Scientist: One isoleucine on a strand of the target, a GrlR family regulatory protein from Pantoea, has three side chains of the starting nanobody gathered around it. Here are both chains, numbered sequentially rather than by an antibody scheme.

Target: MKDGLYVANFQSNNKGLGSGTVLVRNDAINGGDYAYYYQGRVLGAELRLRVKQYNRNALSIFGPLNDFHLILSINEHESNGYFLEGYVEEHPSFHLQVIAKKVSEIIV

Starting nanobody: QVQLQESGGGLVQPGGSLRLSCAASGSISSIFVIGWYRQVPGKERELVATIAINGRTLFADSARGRFTISRGNAKNTVYLQMNNLKPEDTAVYYCWSLSSDDVPSATWGQGTQVTVSS

Structure prediction before any mutation:
Amino acid sequence: MKDGLYVANFQSNNKGLGSGTVLVRNDAINGGDYAYYYQGRVLGAELRLRVKQYNRNALSIFGPLNDFHLILSINEHESNGYFLEGYVEEHPSFHLQVIAKKVSEIIV
Amino acid sequence: QVQLQESGGGLVQPGGSLRLSCAASGSISSIFVIGWYRQVPGKERELVATIAINGRTLFADSARGRFTISRGNAKNTVYLQMNNLKPEDTAVYYCWSLSSDDVPSATWGQGTQVTVSS
Repeated sequence: MKDGLYVANFQSNNKGLGSGTVLVRNDAINGGDYAYYYQGRVLGAELRLRVKQYNRNALSIFGPLNDFHLILSINEHESNGYFLEGYVEEHPSFHLQVIAKKVSEIIV
Repeated sequence: QVQLQESGGGLVQPGGSLRLSCAASGSISSIFVIGWYRQVPGKERELVATIAINGRTLFADSARGRFTISRGNAKNTVYLQMNNLKPEDTAVYYCWSLSSDDVPSATWGQGTQVTVSS
């Protein structure tokens, strides 16, 4: 994935629609949303992302899951745009799809 | 800019079938996922079934095996075939899409009522 600040929208086959913001720099990914923060790395065409709940009062798009990993395949479909799809590593029947678009450069 | 219009809802007896249609217009080439959510009054909208541009489908557990999702030839229409309907399937069914023009965004249709009752 190219370095940048991204907005992402996602859905799962369980509960929820969501959006989040991530920073991508040197294949490192850090971000969050209203309920969770994310940390991971790109390895080839795959992303392994740790997702951890920090806001226990927030409505969770992952139901009872509060500390888990996403395994996502990365598909670039246009300049600065990505379609990602995959599953929760700990619960492989939980699938999700993500659209992420670069909206700005990172401030360093 | 995507606009979605549902049709095909109605009243049906338990065990019956309905086919919902959703017509998409506007920036339809920007759609990555399209399909159906439903809402029982007083509850949150929940997934029924969606189909992505790569053909991969997602189904709620309650729909798996009873419902089928497909796209029309021109990719501007999506169909939900609902078989073996149960009273629990009574809800407003919304067409929904996930697209990416300037930024990723979701679009909702107006909804169509499905009522399963004897």

Colleague: That is the target's Ile99, on a face formed mostly by strands. Every structure and outcome here is a prediction, with no measured affinity behind it.

Scientist: What happens with asparagine in place of the binder's Val33 and tyrosine in place of Leu98?

Colleague: Predicted binding is far weaker. Val33 in CDR1 only grazes the target, while Leu98 in CDR3 rests on target Asn9 and Ile99. The variant has no reliable pose, so crowding by tyrosine is only a guess. The starting design remains the running best.

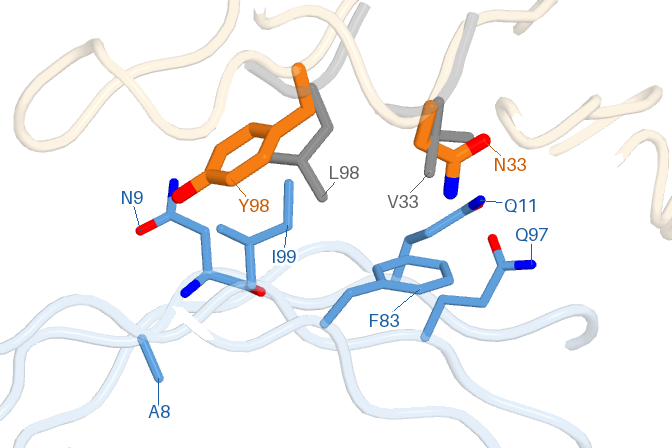
Tyr98 and Asn33 laid onto the earlier pose near target Asn9 and Ile99, with old side chains gray, new ones orange and target residues blue. The close-ups each come from a single predicted structure, whose polar contacts are dashed; the discussion ignores those that don't recur across predictions.

Scientist: And threonine in place of Val33, tyrosine in place of Arg56 and alanine in place of Ser99?

Colleague: The modelled interface deteriorates sharply, leaving no dependable pose. Arg56 in CDR2 forms a salt bridge with target Glu85, which neutral tyrosine cannot keep. That is a plausible cause, since Val33 and CDR3's Ser99 hardly meet the target.

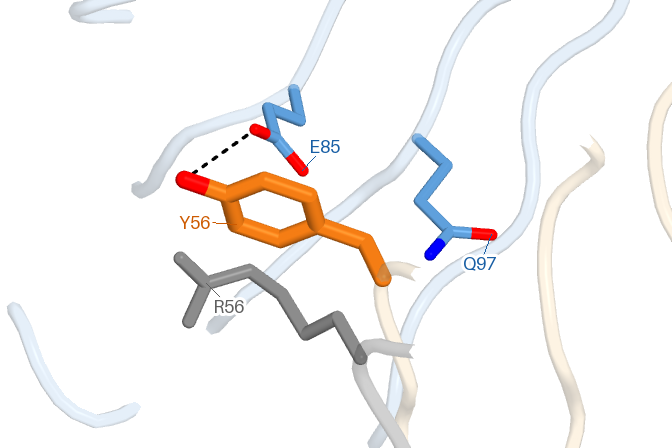
Tyrosine in place of Arg56, with target Glu85 and Gln97.

Scientist: What about threonine in place of Val33, histidine in place of Asn54 and glutamate in place of Phe59?

Colleague: These are expected to hurt. In CDR2, His54 lies against target Phe83 but gives up asparagine's hydrogen bond to Glu85. Positions 33 and 59 stay marginal, and with other contacts both gained and lost, no clear cause emerges.

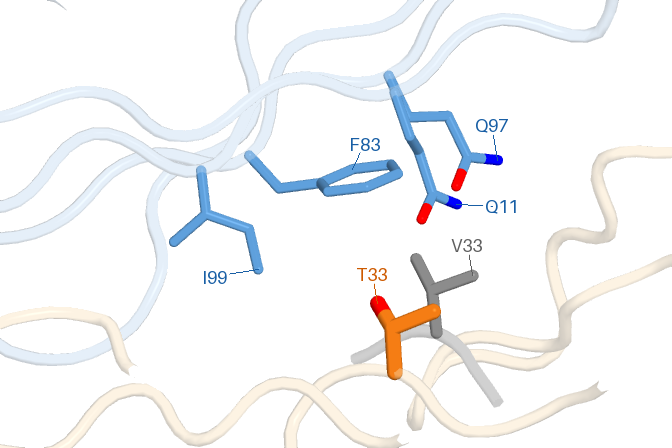
Threonine in place of Val33, near target Gln11, Phe83, Gln97 and Ile99.

Scientist: Tryptophan in place of Phe32, with leucine in place of Pro104?

Colleague: The modelled interface improves, and this becomes the running best. In CDR1, the larger ring keeps phenylalanine's contacts with target His77 and Ile99 and also reaches Glu78, Gly81 and Lys101. In CDR3, Leu104 holds on to target Val7, Ile99 and Lys101, exchanging Asn9 and Ala100 for Ala8. Broader nonpolar burial may outweigh the hydrogen bonds lost from binder Thr50 and Asn54, though neither replacement can claim the gain alone.

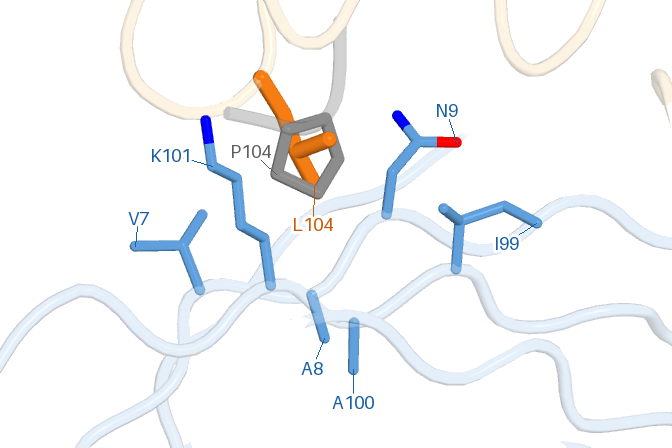
Leucine in place of Pro104, among target Val7, Ala8, Ile99 and Lys101.

Scientist: How do histidine in place of Arg56, alanine in place of Leu58 and glycine in place of Phe59 fare?

Colleague: They are predicted to destabilize the complex severely, and the pose becomes uncertain. Mostly neutral histidine is a poor partner for target Glu85, and alanine probably cannot fill Leu58's space against target Gln11, Ser12 and Gln97. Glycine may also loosen CDR2.

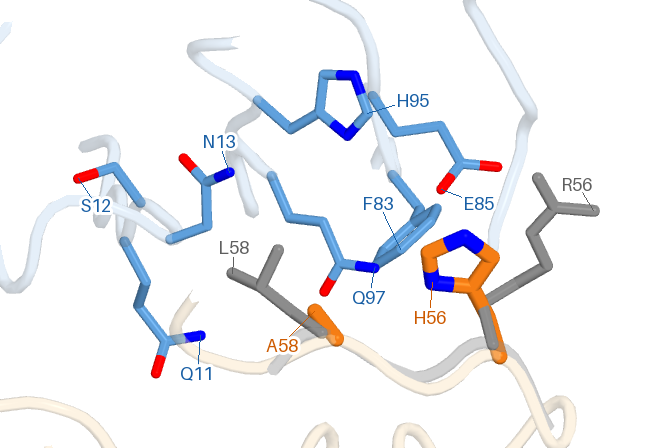
Ala58 and His56 laid onto the earlier pose, near target Gln11, Glu85 and Gln97.

Scientist: Suppose we have glutamine in place of Trp32 and glutamate in place of Leu104.

Colleague: That variant is much less likely to bind, by the model, and has no trustworthy pose. Both old side chains cover target Ile99. Burying polar groups there would cost them their water, perhaps with little in return despite the target's nearby Lys101.

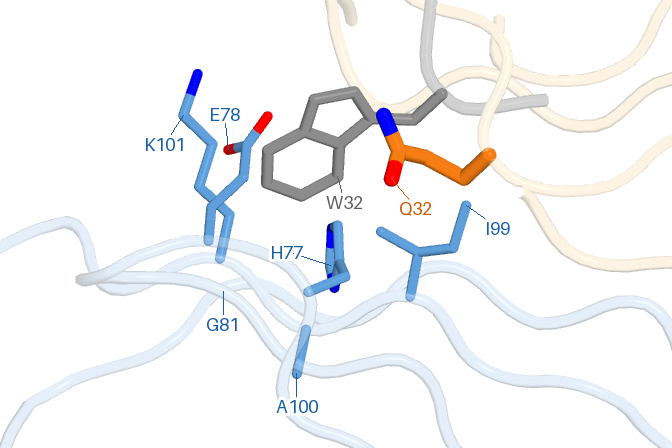
Glutamine in place of Trp32, near target His77, Gly81 and Ile99.

Scientist: And asparagine in place of Trp32, with glutamate in place of Ile53?

Colleague: Predicted binding is much weaker, with no settled placement. Trp32 and CDR2's Ile53 both lean on target His77, and a small amide and a carboxylate presumably cannot supply that nonpolar cover.

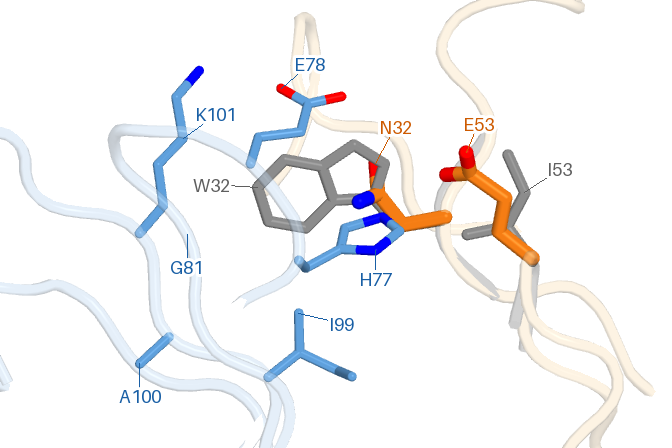
Asn32 and Glu53 laid onto the earlier pose, near target His77 and Ile99.

Scientist: What of glutamine in place of Trp32, tyrosine in place of Leu98 and isoleucine in place of Leu104?

Colleague: They are expected to hurt badly, and no convincing pose emerges. All three original residues touch target Ile99, so its whole surround changes at once. Even the mild switch to isoleucine cannot be judged separately.

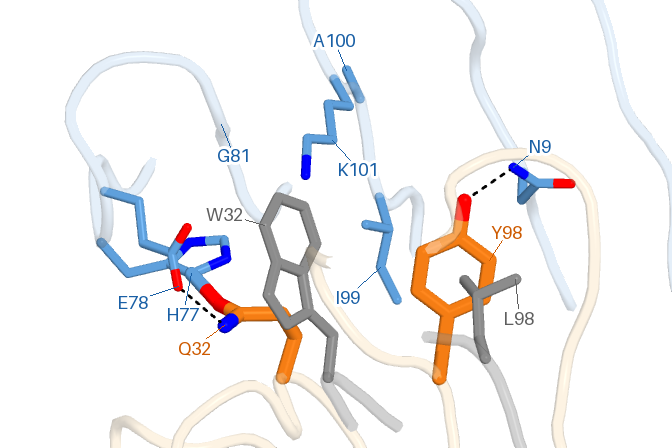
Gln32 and Tyr98, with target Asn9, His77 and Ile99.

Scientist: Phenylalanine in place of Asn54, with glycine in place of Asp101?

Colleague: The pair is predicted to stabilize the complex, giving a new running best. Asn54 by now only brushes target Phe83, whereas phenylalanine lies against Asn75, His77 and Phe83, a plausible fit of ring against rings. In CDR3, Gly101 makes a backbone hydrogen bond to target Lys101 where aspartate has no steady contact, although binder Val103 loses its own bond to that lysine.

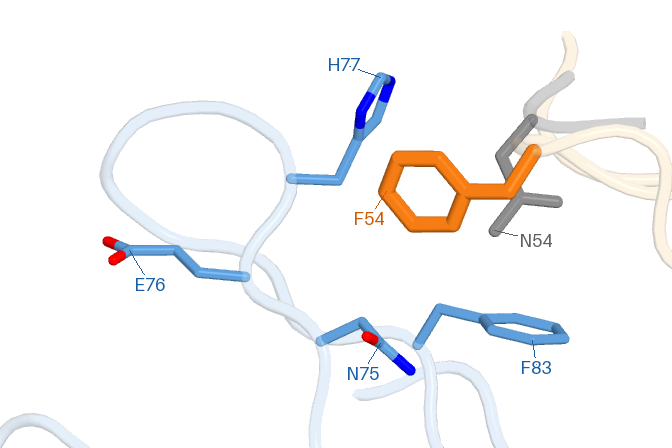
Phenylalanine in place of Asn54, beside target Asn75, His77 and Phe83.

Scientist: Then leucine in place of Ile53, asparagine in place of Phe59 and valine in place of Leu104?

Colleague: The modelled interface deteriorates greatly and loses any firm pose. Ile53 sits on target His77 and Phe83, Leu104 reaches Val7 and Ala8, and Phe59 is peripheral. Altered branching or reach might matter, but the contacts do not settle it.

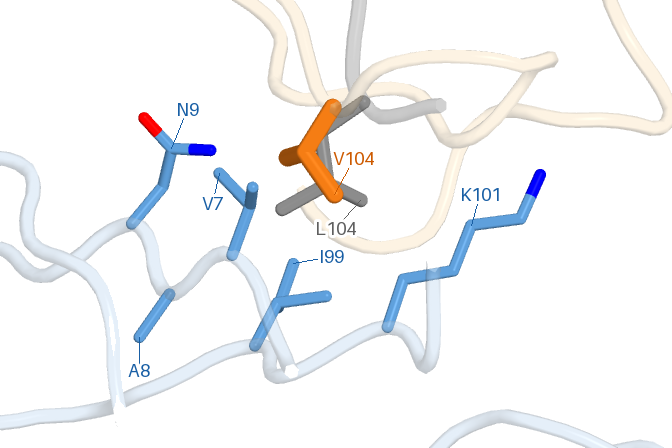
Valine in place of Leu104, near target Val7, Ala8 and Ile99.

Scientist: How about serine in place of Thr50 and phenylalanine in place of Leu104?

Colleague: Predicted binding is weaker. In CDR2, serine keeps the hydrogen bond to target Gln11 but loses threonine's packing there. Phe104 retains target Ile99 and Lys101 and gains Ala100, yet leaves Val7 and Ala8, suggesting that shape matters as well as greasiness.

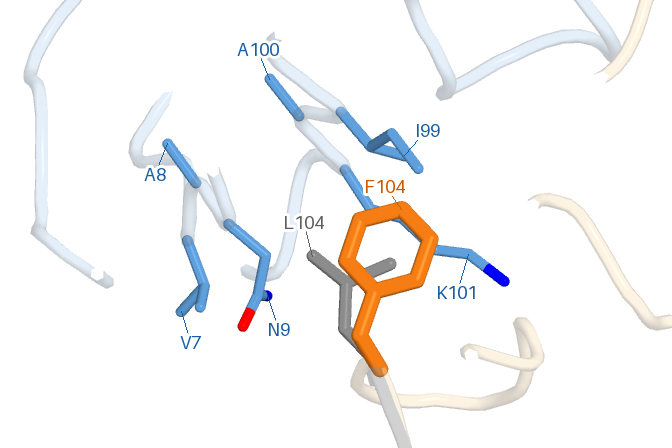
Phenylalanine in place of Leu104, with target Val7, Ala8, Ile99 and Ala100.

Scientist: Isoleucine in place of Phe54, with threonine in place of Ser100?

Colleague: Binding becomes less likely, by the model. Ile54 still meets target His77 and Phe83 but misses Asn75, and binder Ile53 slips off Phe83. Position 100 in CDR3 makes scant contact either way, so the lost ring is the likelier cause.

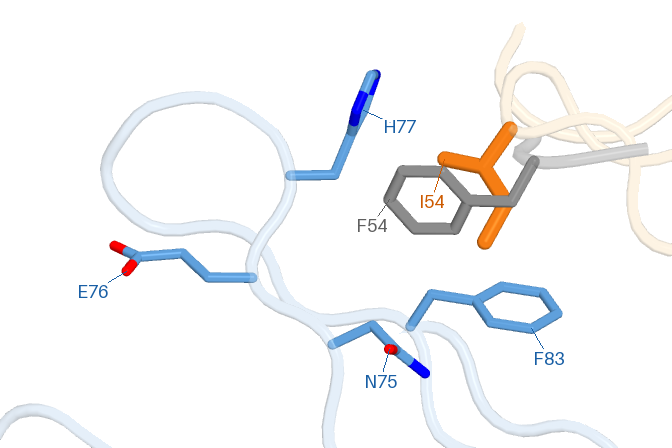
Isoleucine in place of Phe54, near target Asn75, His77 and Phe83.

Scientist: What about tyrosine in place of Trp32 and aspartate in place of Leu104?

Colleague: These are predicted to destabilize the complex greatly, with no credible pose. Tyrosine preserves a ring beside target His77, but aspartate brings charge to where leucine covers target Val7 and Ile99. I suspect the charge, though tyrosine is not cleared.

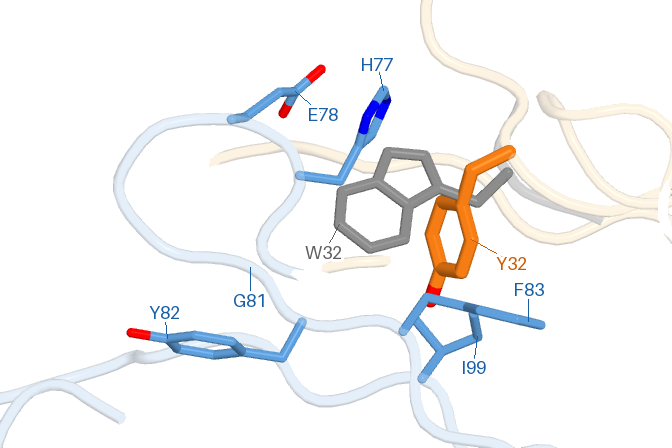
Tyr32 laid onto the earlier pose, near target His77, Gly81 and Ile99.

Scientist: And valine in place of Thr57, methionine in place of Leu98 and arginine in place of Ser100?

Colleague: Predicted binding falls steeply, and the placement is unreliable. Thr57 in CDR2 bonds to target Gln97 through its backbone, which valine could also do. Flexible methionine may fit target Asn9 and Ile99 less snugly, or arginine may repel target Lys101.

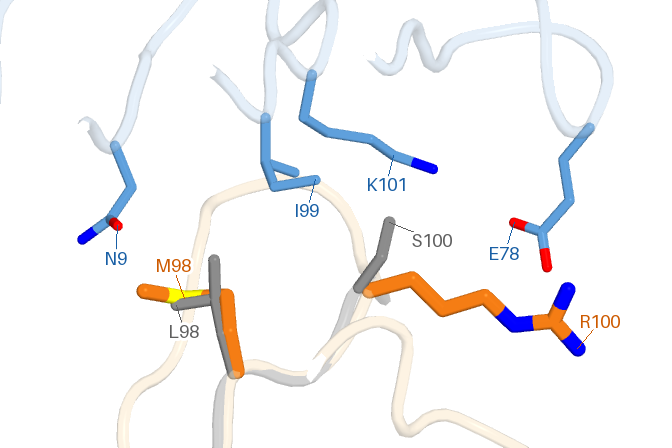
Met98 and Arg100 laid onto the earlier pose, near target Asn9, Ile99 and Lys101.

Scientist: Arginine in place of Leu58, with isoleucine in place of the binder's Val103?

Colleague: A large loss is expected, with no well-defined pose. That CDR3 valine only skims the target's own Val103. Leu58 nestles against target Gln11, Ser12 and Gln97, where a long, charged side chain may not fit.

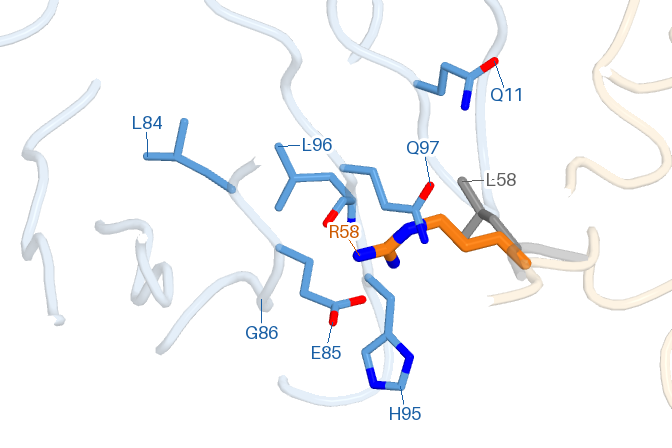
Arg58 laid onto the earlier pose, near target Gln11, Glu85 and Gln97.

Scientist: What about valine in place of Ile28, leucine in place of Thr57 and aspartate in place of Gly101?

Colleague: Together they are expected to help, and become the running best. Position 28 in CDR1 has no steady contact, Leu57 keeps the backbone bond to target Gln97, and the restored Asp101 gives up glycine's bond to target Lys101. Any benefit seems indirect: binder Trp32 gains a hydrogen bond to target His77 and packing on Lys101, and binder Leu58 reaches Asn13, though framework Trp108 leaves target Leu17.

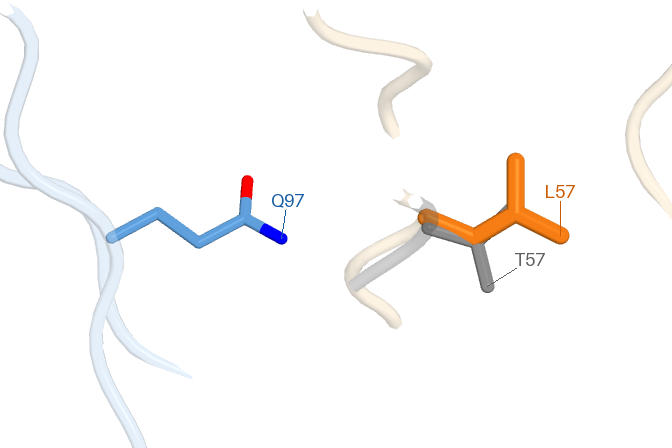
Leucine in place of Thr57, beside target Gln97.

Scientist: Which design comes out best overall?

Colleague: That one, with a confidently modelled interface and far stronger predicted binding than the start. It carries forward Val28, Trp32, Phe54, Leu57 and Leu104.

Final nanobody: QVQLQESGGGLVQPGGSLRLSCAASGSVSSIWVIGWYRQVPGKERELVATIAIFGRLLFADSARGRFTISRGNAKNTVYLQMNNLKPEDTAVYYCWSLSSDDVLSATWGQGTQVTVSS

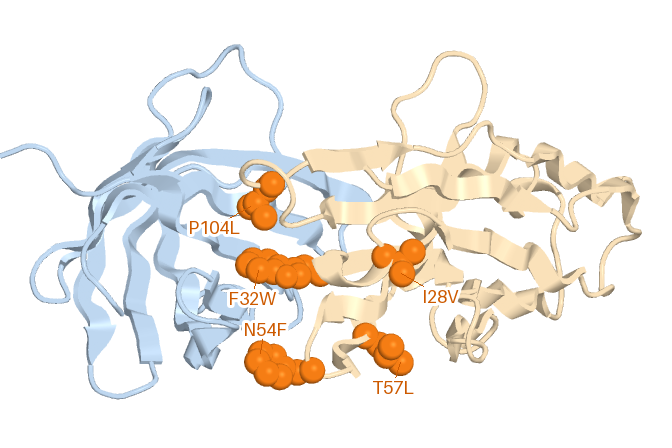
The final complex, with the target pale blue, the binder pale orange and side chains that differ from the start as orange spheres.

Scientist: So what does this target want from a binder?

Colleague: The predictions favor nonpolar cover over target Ile99, from tryptophan at binder position 32 and leucines at 98 and 104, with the latter also reaching target Val7. Target His77 and Phe83 suit isoleucine at 53 and an aromatic ring at 54. Around these, the favored design keeps Arg56 paired with target Glu85, Leu58 against Gln11 and Gln97, and framework contacts from Tyr37 to target Gln11 and Glu46 to target Lys15.

The predictions argue against small polar or charged side chains at binder positions 32, 53 and 104, against losing the charge at 56, and against changing the leucines at 58 and 98. Because every variant combines replacements, each single preference remains an inference.